# Changing a nanobody against a Ktedonobacter DUF2695 protein

The target is a DUF2695 domain-containing protein from Ktedonobacter.

Target sequence: MLDQRQFDALSTWLQEPQQCHARPSKKGWRYRCNHTFEHTAIWLRRQGLNVESHLEQLRALGITCDCGILSTLIDWPTP

Starting nanobody, numbered sequentially along the chain: QVQLQESGGGLVQAGGSLRLSCAASGNPSSLYLMGWYRQAPGKEREFVAAISKYGDTDYADSVKGRFTISRDNAKNTVYLQMNSLKPEDTAVYYCASGNGRYWGQGTQVTVSS

The predicted pose of the binder on its target:
Amino acid sequence: MLDQRQFDALSTWLQEPQQCHARPSKKGWRYRCNHTFEHTAIWLRRQGLNVESHLEQLRALGITCDCGILSTLIDWPTP
Amino acid sequence: QVQLQESGGGLVQAGGSLRLSCAASGNPSSLYLMGWYRQAPGKEREFVAAISKYGDTDYADSVKGRFTISRDNAKNTVYLQMNSLKPEDTAVYYCASGNGRYWGQGTQVTVSS
Repeated sequence: MLDQRQFDALSTWLQEPQQCHARPSKKGWRYRCNHTFEHTAIWLRRQGLNVESHLEQLRALGITCDCGILSTLIDWPTP
Repeated sequence: QVQLQESGGGLVQAGGSLRLSCAASGNPSSLYLMGWYRQAPGKEREFVAAISKYGDTDYADSVKGRFTISRDNAKNTVYLQMNSLKPEDTAVYYCASGNGRYWGQGTQVTVSS
């Protein structure tokens, strides 16, 4: 499981225009999402972390895509 | 955690201007998108304006052309310049971040006719 520092780094990176392009909208915040872990998988690999193991942990929490991380886990406490 | 502190509210005459500030600290991922909401007595809290780290903005229709949101990333501070104020703009204005998960204490803006 990623720790809080790692989640902060991933979440910050995912919000960038090249990834999910977080931007404001009248109904809240908006993200570009293709409903995959495309960017999260790239980030995990760059960190030297086991990609599939971490993605399985995210799926167990009900998170299935890059924007799911942003909408669910920004400032996420670990049990 | 995120801490947000608003300032700059007050009493102003209709047609006047006021600038709100929000000093922010905390988790960088929660400060990427920041904005302002407001709540008038007896009404639900409503979106006013928001800005991204890179300056992308959006506004509620009721304030477009009158309000301008900006930010200073070096100071982690977001501003709301409010021009051509109307009595209907009277509300407590809240700074928000993390897609609305974090709120400041609010600052009162009162616009008299």

All structures and binding outcomes here come from computed models of the complex, not from measurement.

## Step 1

Problem: Briefly, what do the binder changes Ser29 to Thr in CDR1 and Asp56 to Leu in CDR2 do to binding?

Solution: They are predicted to impair it. Ser29 originally sits against the target's helical Ser11 and Thr12, and Asp56 against its Arg23. The variant has no reliable modelled placement, so the contacts cannot show which change is responsible.

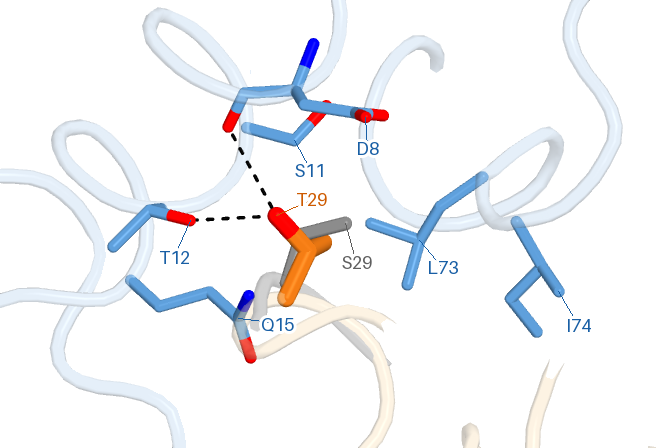
Ser29 to Thr near target Ser11, Thr12 and Gln15, with the old side chain gray, the new one orange and target residues blue. Each close-up shows one of several predicted models, with close polar atoms joined by dashes; the description keeps to bonds found in a majority of the models.

## Step 2

Problem: A colleague thinks Ser29 to His with Asp58 to His binds more poorly than the running best. Is that so?

Solution: Yes, the prediction agrees. In CDR2, Asp58 originally touches target Pro24 and Ser25 and hydrogen-bonds to the Lys26 backbone. The variant cannot be placed with confidence; a ring may be too bulky at either site.

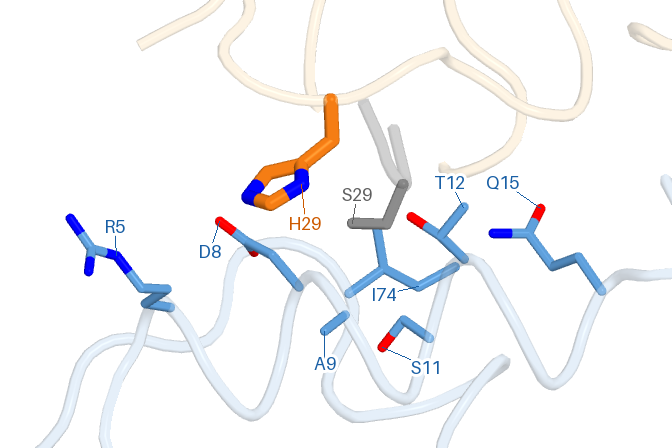
Ser29 to His, overlaid on the earlier pose, near target Ser11, Thr12 and Gln15.

## Step 3

Problem: Is Ser29 to Leu with Arg101 to Val better than, worse than or the same as the running best?

Solution: Worse, by prediction, with no dependable binding arrangement. Arg101 in CDR3 starts with a hydrogen bond to the backbone of target Thr72, which a valine side chain cannot make. Leucine might also crowd the target helix.

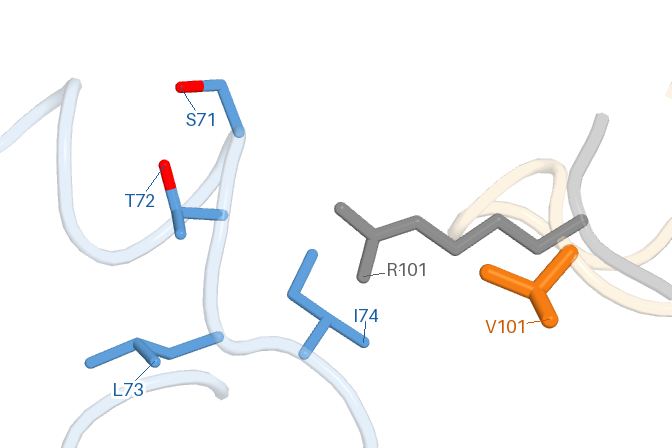
Arg101 to Val, overlaid on the earlier pose, near target Thr72 and Leu73.

## Step 4

Problem: Should the CDR1 pair Leu31 to Arg and Leu33 to Phe be avoided?

Solution: Yes, predicted binding drops. Binder Leu31 has no stable contact, but Leu33 nestles against target Arg23, Pro24 and Trp29. Phenylalanine may overfill that space, although the variant's placement is too uncertain to tell.

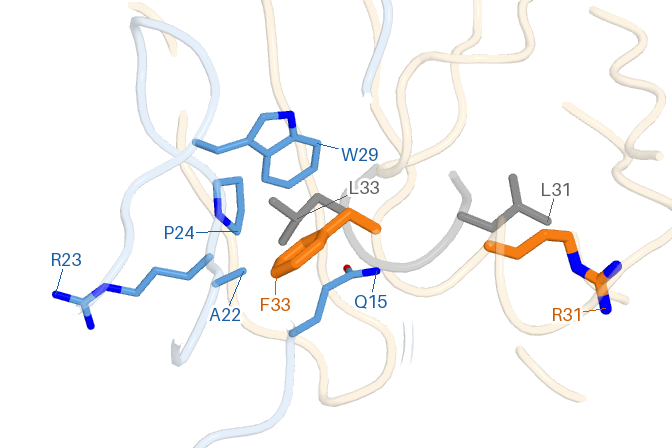
Leu31 to Arg and Leu33 to Phe, with target Arg23, Pro24 and Trp29.

## Step 5

Problem: Would Asp56 to Glu with Asp58 to Ala make a stronger or a weaker candidate?

Solution: Far stronger, the model suggests, and both changes enter the running best. Where Asp56 rested on target Arg23, Glu56 hydrogen-bonds to His21 and touches Pro24. Ala58 gives up the bond to the target's Lys26 backbone but stays against Pro24 and Ser25, while framework Phe47 gains contact with target Gly28. Glutamate's longer reach, the removal of a charge at 58, or both may explain the gain.

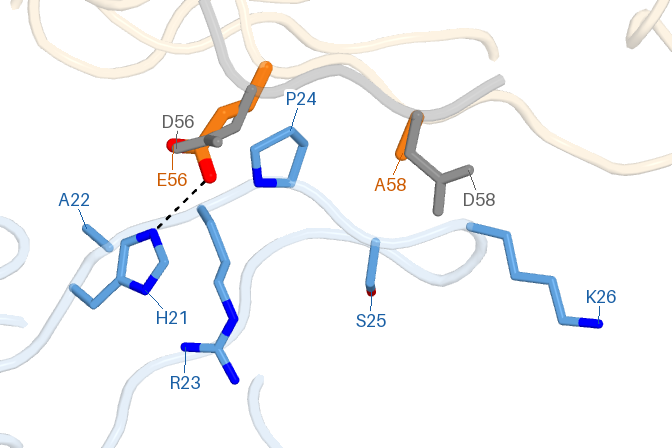
Asp56 to Glu and Asp58 to Ala, with target His21, Pro24 and Ser25.

## Step 6

Problem: Is Tyr59 to Phe in CDR2 with Asn99 to Asp in CDR3 an upgrade or a downgrade?

Solution: A predicted downgrade. Before and after, position 59 only grazes target Lys26, and position 99 only skims the area around target Leu70. The binder shifts: its Asn27 leaves target Asp8 and its Ser29 leaves Ser11, though other contacts form. A charge near the hydrophobic Leu70 may be unwelcome.

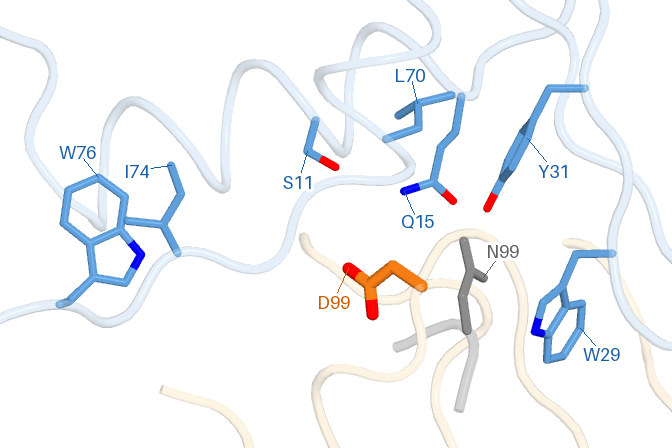
Asn99 to Asp, with target Gln15, Tyr31 and Leu70.

## Step 7

Problem: In short, how do Ser29 to Arg and Ser52 to Lys affect binding?

Solution: They greatly impair predicted binding, and no convincing complex emerges. Ser29 lies against the target helix, and Ser52 in CDR2 brushes target Ala22 and Pro24. Long, positive side chains may not fit where these small ones sit.

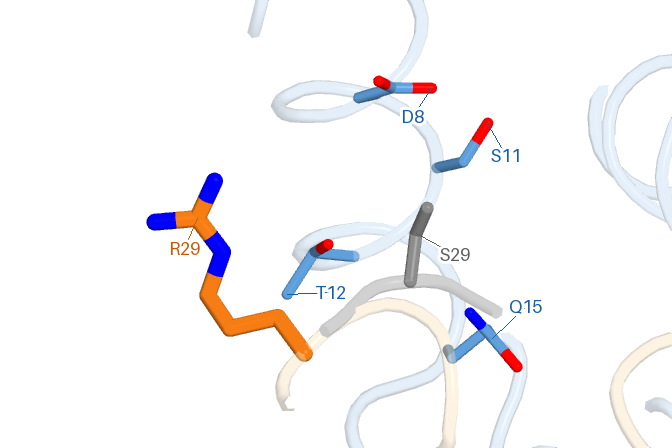
Ser29 to Arg, overlaid on the earlier pose, near target Ser11, Thr12 and Gln15.

## Step 8

Problem: Does Tyr32 to Lys with Tyr54 to His bind more poorly than the running best, as a colleague suspects?

Solution: Yes, far more poorly in the prediction. Tyr32 in CDR1 lies against target Gln15, Glu16 and Ala22 and bonds to the Gln15 backbone. Tyr54 in CDR2 hydrogen-bonds to target Glu16 and covers Pro17. The variant finds no trustworthy placement, suggesting that at least one tyrosine is an anchor.

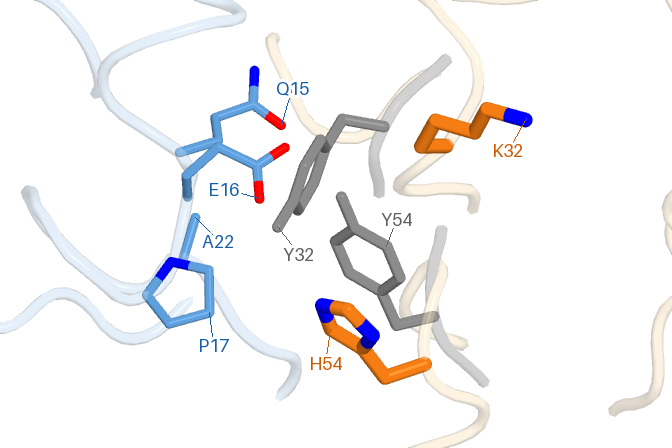
Tyr32 to Lys and Tyr54 to His, with target Gln15, Glu16, Pro17 and Ala22.

## Step 9

Problem: Does Leu33 to Asp with Thr57 to Tyr leave binding better, worse or the same?

Solution: Better, as modelled, and both changes carry forward. Leu33 touched target Ala22, Arg23 and Trp29, whereas Asp33 keeps only Trp29. Position 57 in CDR2 merely grazes target Pro24 either way.

The binder resettles. Its Tyr32 bonds to the backbone of target Ala22, its Phe47 meets Lys27 and its Ser52 meets Trp29, while its Asn27 and Ser29 release Asp8 and Ser11. The benefit may come from this new seating.

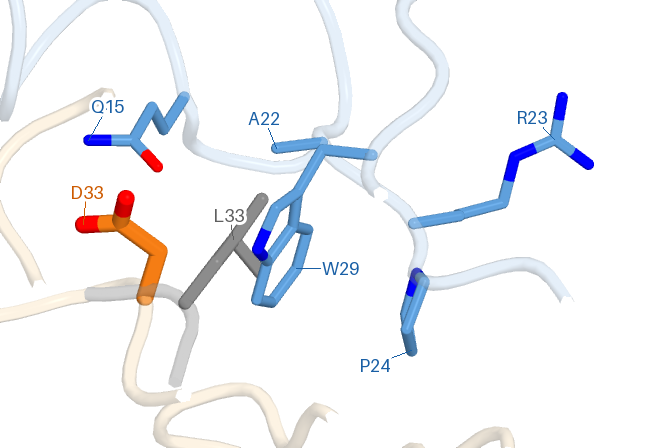
Leu33 to Asp, with target Ala22, Arg23 and Trp29.

## Step 10

Problem: Should the CDR2 pair Lys53 to Ala and Tyr54 to His be avoided?

Solution: Yes, computed binding falls. Alanine loses the salt bridge from Lys53 to target Glu16. His54 still hydrogen-bonds to Glu16 and touches Pro17, but no longer packs against Glu16. Binder Asn99 and Arg101 also lose hydrogen bonds. A looser hold on Glu16 is a plausible cause.

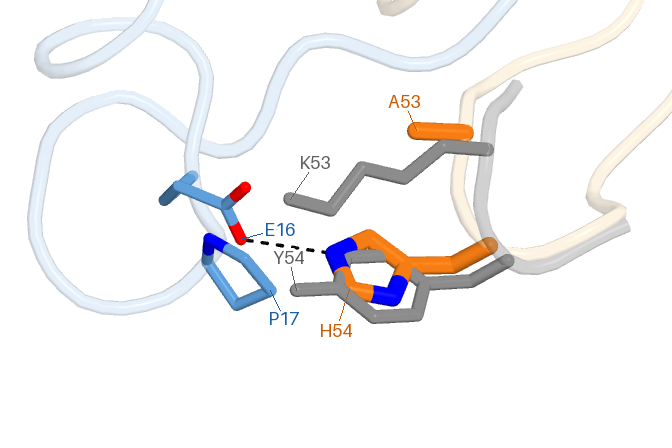
Lys53 to Ala and Tyr54 to His, with target Glu16 and Pro17.

## Step 11

Problem: Would the CDR3 pair Asn99 to Gly and Tyr102 to Phe give a stronger or a weaker candidate?

Solution: Stronger, it seems from the model, so both join the running best. Asn99's hydrogen bond to target Tyr31 and its packing against Leu70 are lost, as is Tyr102's bond to target Asp8. The replacements make only glancing contact. Elsewhere, binder Asp33 gains a hydrogen bond to target Gln15 as Tyr32 loses its bond to that residue's backbone. These contacts do not readily explain the gain.

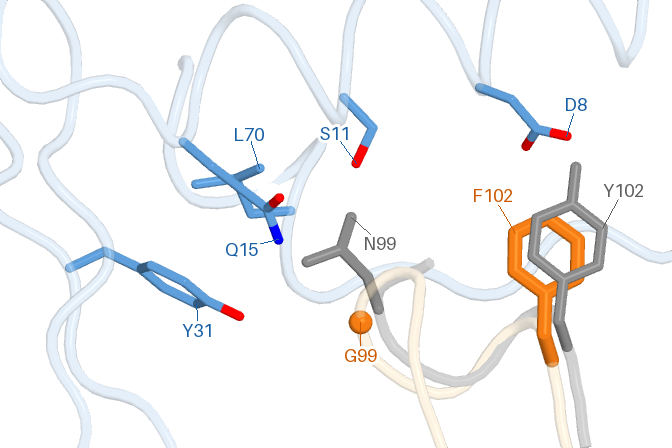
Asn99 to Gly and Tyr102 to Phe, with target Asp8, Tyr31 and Leu70.

## Step 12

Problem: Is Ile51 to Asp with Tyr54 to Asn, both in CDR2, an upgrade or a downgrade?

Solution: A large predicted downgrade, with no well-defined complex. Ile51 hardly reaches target Trp29, so a charge there may instead disturb the nanobody's own packing. Asparagine also lacks the ring that Tyr54 lays against target Glu16 and Pro17.

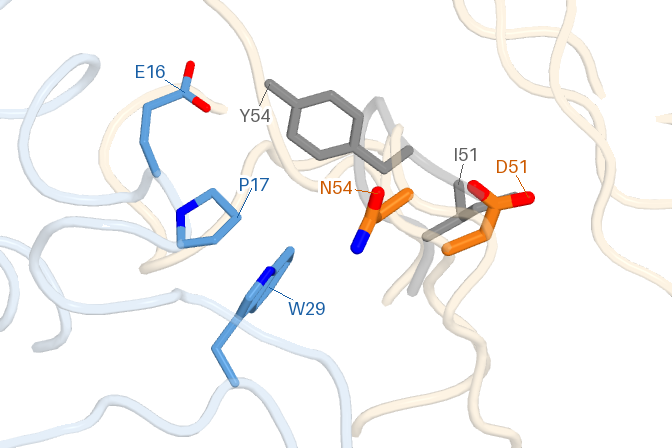
Ile51 to Asp and Tyr54 to Asn, with target Glu16, Pro17 and Trp29.

## Step 13

Problem: Briefly, what do Asp33 to Leu and Ile51 to Phe do to binding?

Solution: They sharply impair it in the model. Leu33 regains target Ala22 and Arg23 but cannot make aspartate's bond to Gln15, and position 51 loses its faint touch on target Trp29. Binder Tyr32 parts from Ala22 and Ser52 from Trp29, which suggests that the seating from step 9 is partly undone.

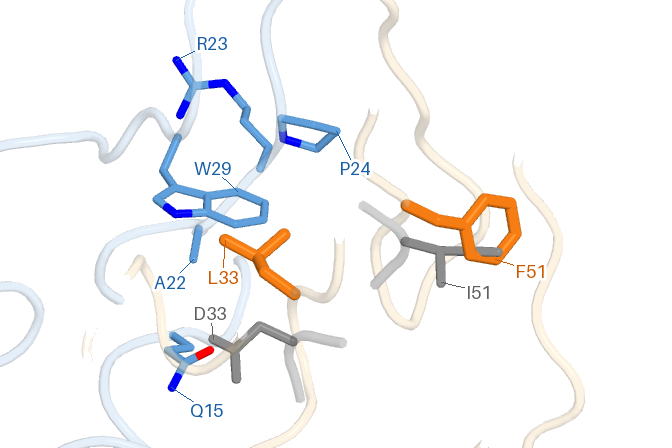
Asp33 to Leu and Ile51 to Phe, with target Gln15, Ala22 and Trp29.

## Step 14

Problem: A colleague expects Asp33 to Leu with Ala58 to Asp to bind more poorly than the running best. Do you agree?

Solution: Yes, predicted binding is much poorer. Asp58 recovers its bond to the backbone of target Lys26, while Leu33 trades the Gln15 bond for broader packing. The binder shifts, regaining early helix contacts, but its Tyr32 again loses the Ala22 bond and its Ser52 loses Trp29. Both returns to leucine thus point to a preference for Asp33, though neither isolates it.

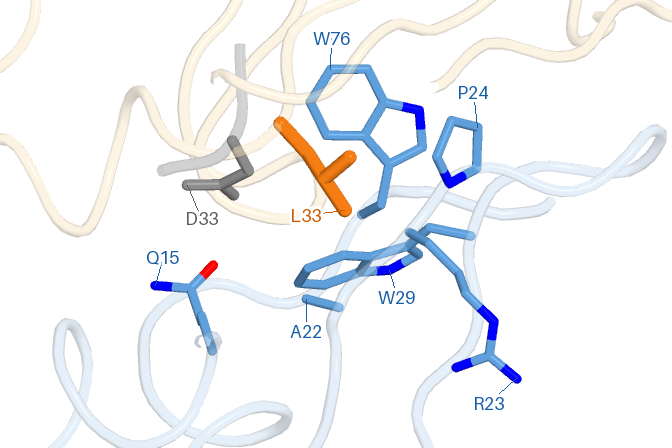
Asp33 to Leu, with target Gln15, Ala22, Arg23, Pro24 and Trp29.

## Step 15

Problem: Is Glu56 to Thr with Arg101 to His better, worse or the same for binding?

Solution: Far worse, by prediction, and the variant's position on the target is unresolved. In the running best, Arg101 forms a salt bridge with target Asp8 and a hydrogen bond to Ser11, while Glu56 bonds to target His21. The shorter, largely uncharged replacements probably cannot keep these links.

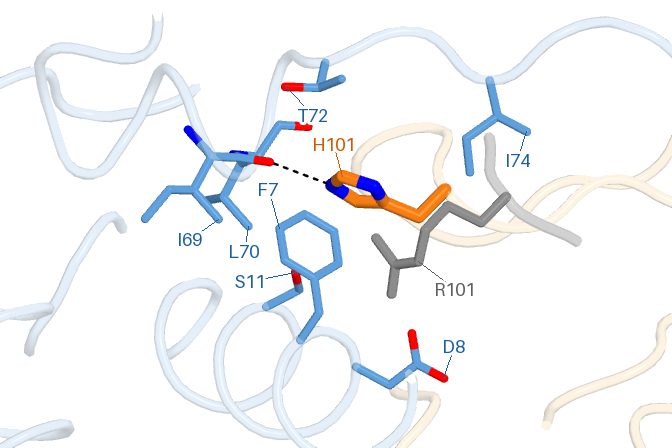
Arg101 to His, with target Phe7, Asp8 and Ser11.

## Step 16

Problem: Should the CDR2 pair Ala50 to Met and Tyr59 to Ala be avoided?

Solution: Yes, expected binding drops steeply. Met50 keeps alanine's contact with target Trp29 and adds Pro24, position 59 still only brushes target Lys26, and binder Arg101 loses its bond to Ser11. These modest differences leave the size of the drop unexplained.

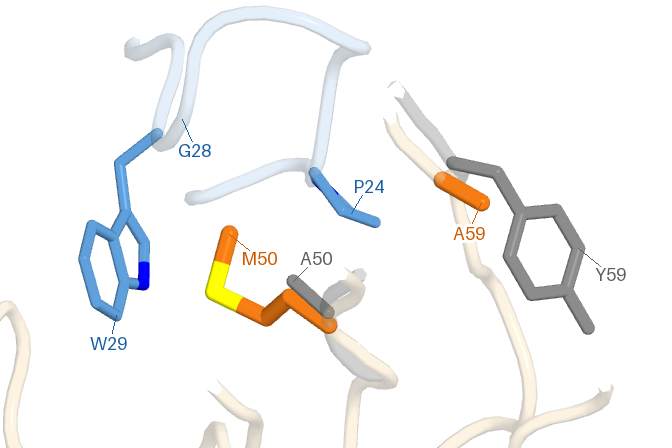
Ala50 to Met and Tyr59 to Ala, with target Pro24, Gly28 and Trp29.

## What this target wants

The overall best is the design from step 11, predicted to bind far better than the start and modelled with confidence. It carries Leu33 to Asp, Asp56 to Glu, Thr57 to Tyr, Asp58 to Ala, Asn99 to Gly and Tyr102 to Phe.

Final sequence: QVQLQESGGGLVQAGGSLRLSCAASGNPSSLYDMGWYRQAPGKEREFVAAISKYGEYAYADSVKGRFTISRDNAKNTVYLQMNSLKPEDTAVYYCASGGGRFWGQGTQVTVSS

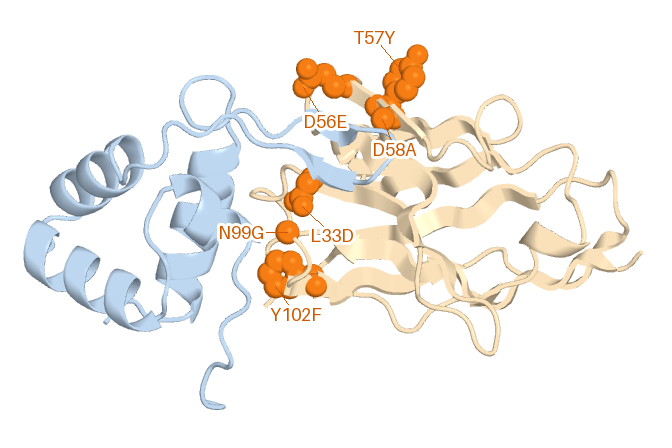
The final complex, with the target pale blue, the binder pale orange and side chains that differ from the start as orange spheres.

Every change comes in a pair, so preferences at single positions are inferences. The predictions favor aromatic binder residues Tyr32 and Tyr54 around target Gln15, Glu16, Pro17 and Ala22. They also favor charged side chains of suitable reach: Asp33 for target Gln15, Lys53 for Glu16, Glu56 for His21 and Arg101 for Asp8. Small binder residues at 50, 52 and 58 suit the surface around target Pro24, Ser25 and Trp29. Framework Phe47 and Asp61, never varied, hold target Lys26.

The predictions disfavor pairs that enlarge binder Ser29, Ala50 or Ser52, replace Ile51 or the tyrosines at 32, 54 and 59, restore leucine at 33, put an acid at 99, or remove the charges at 53, 56 and 101.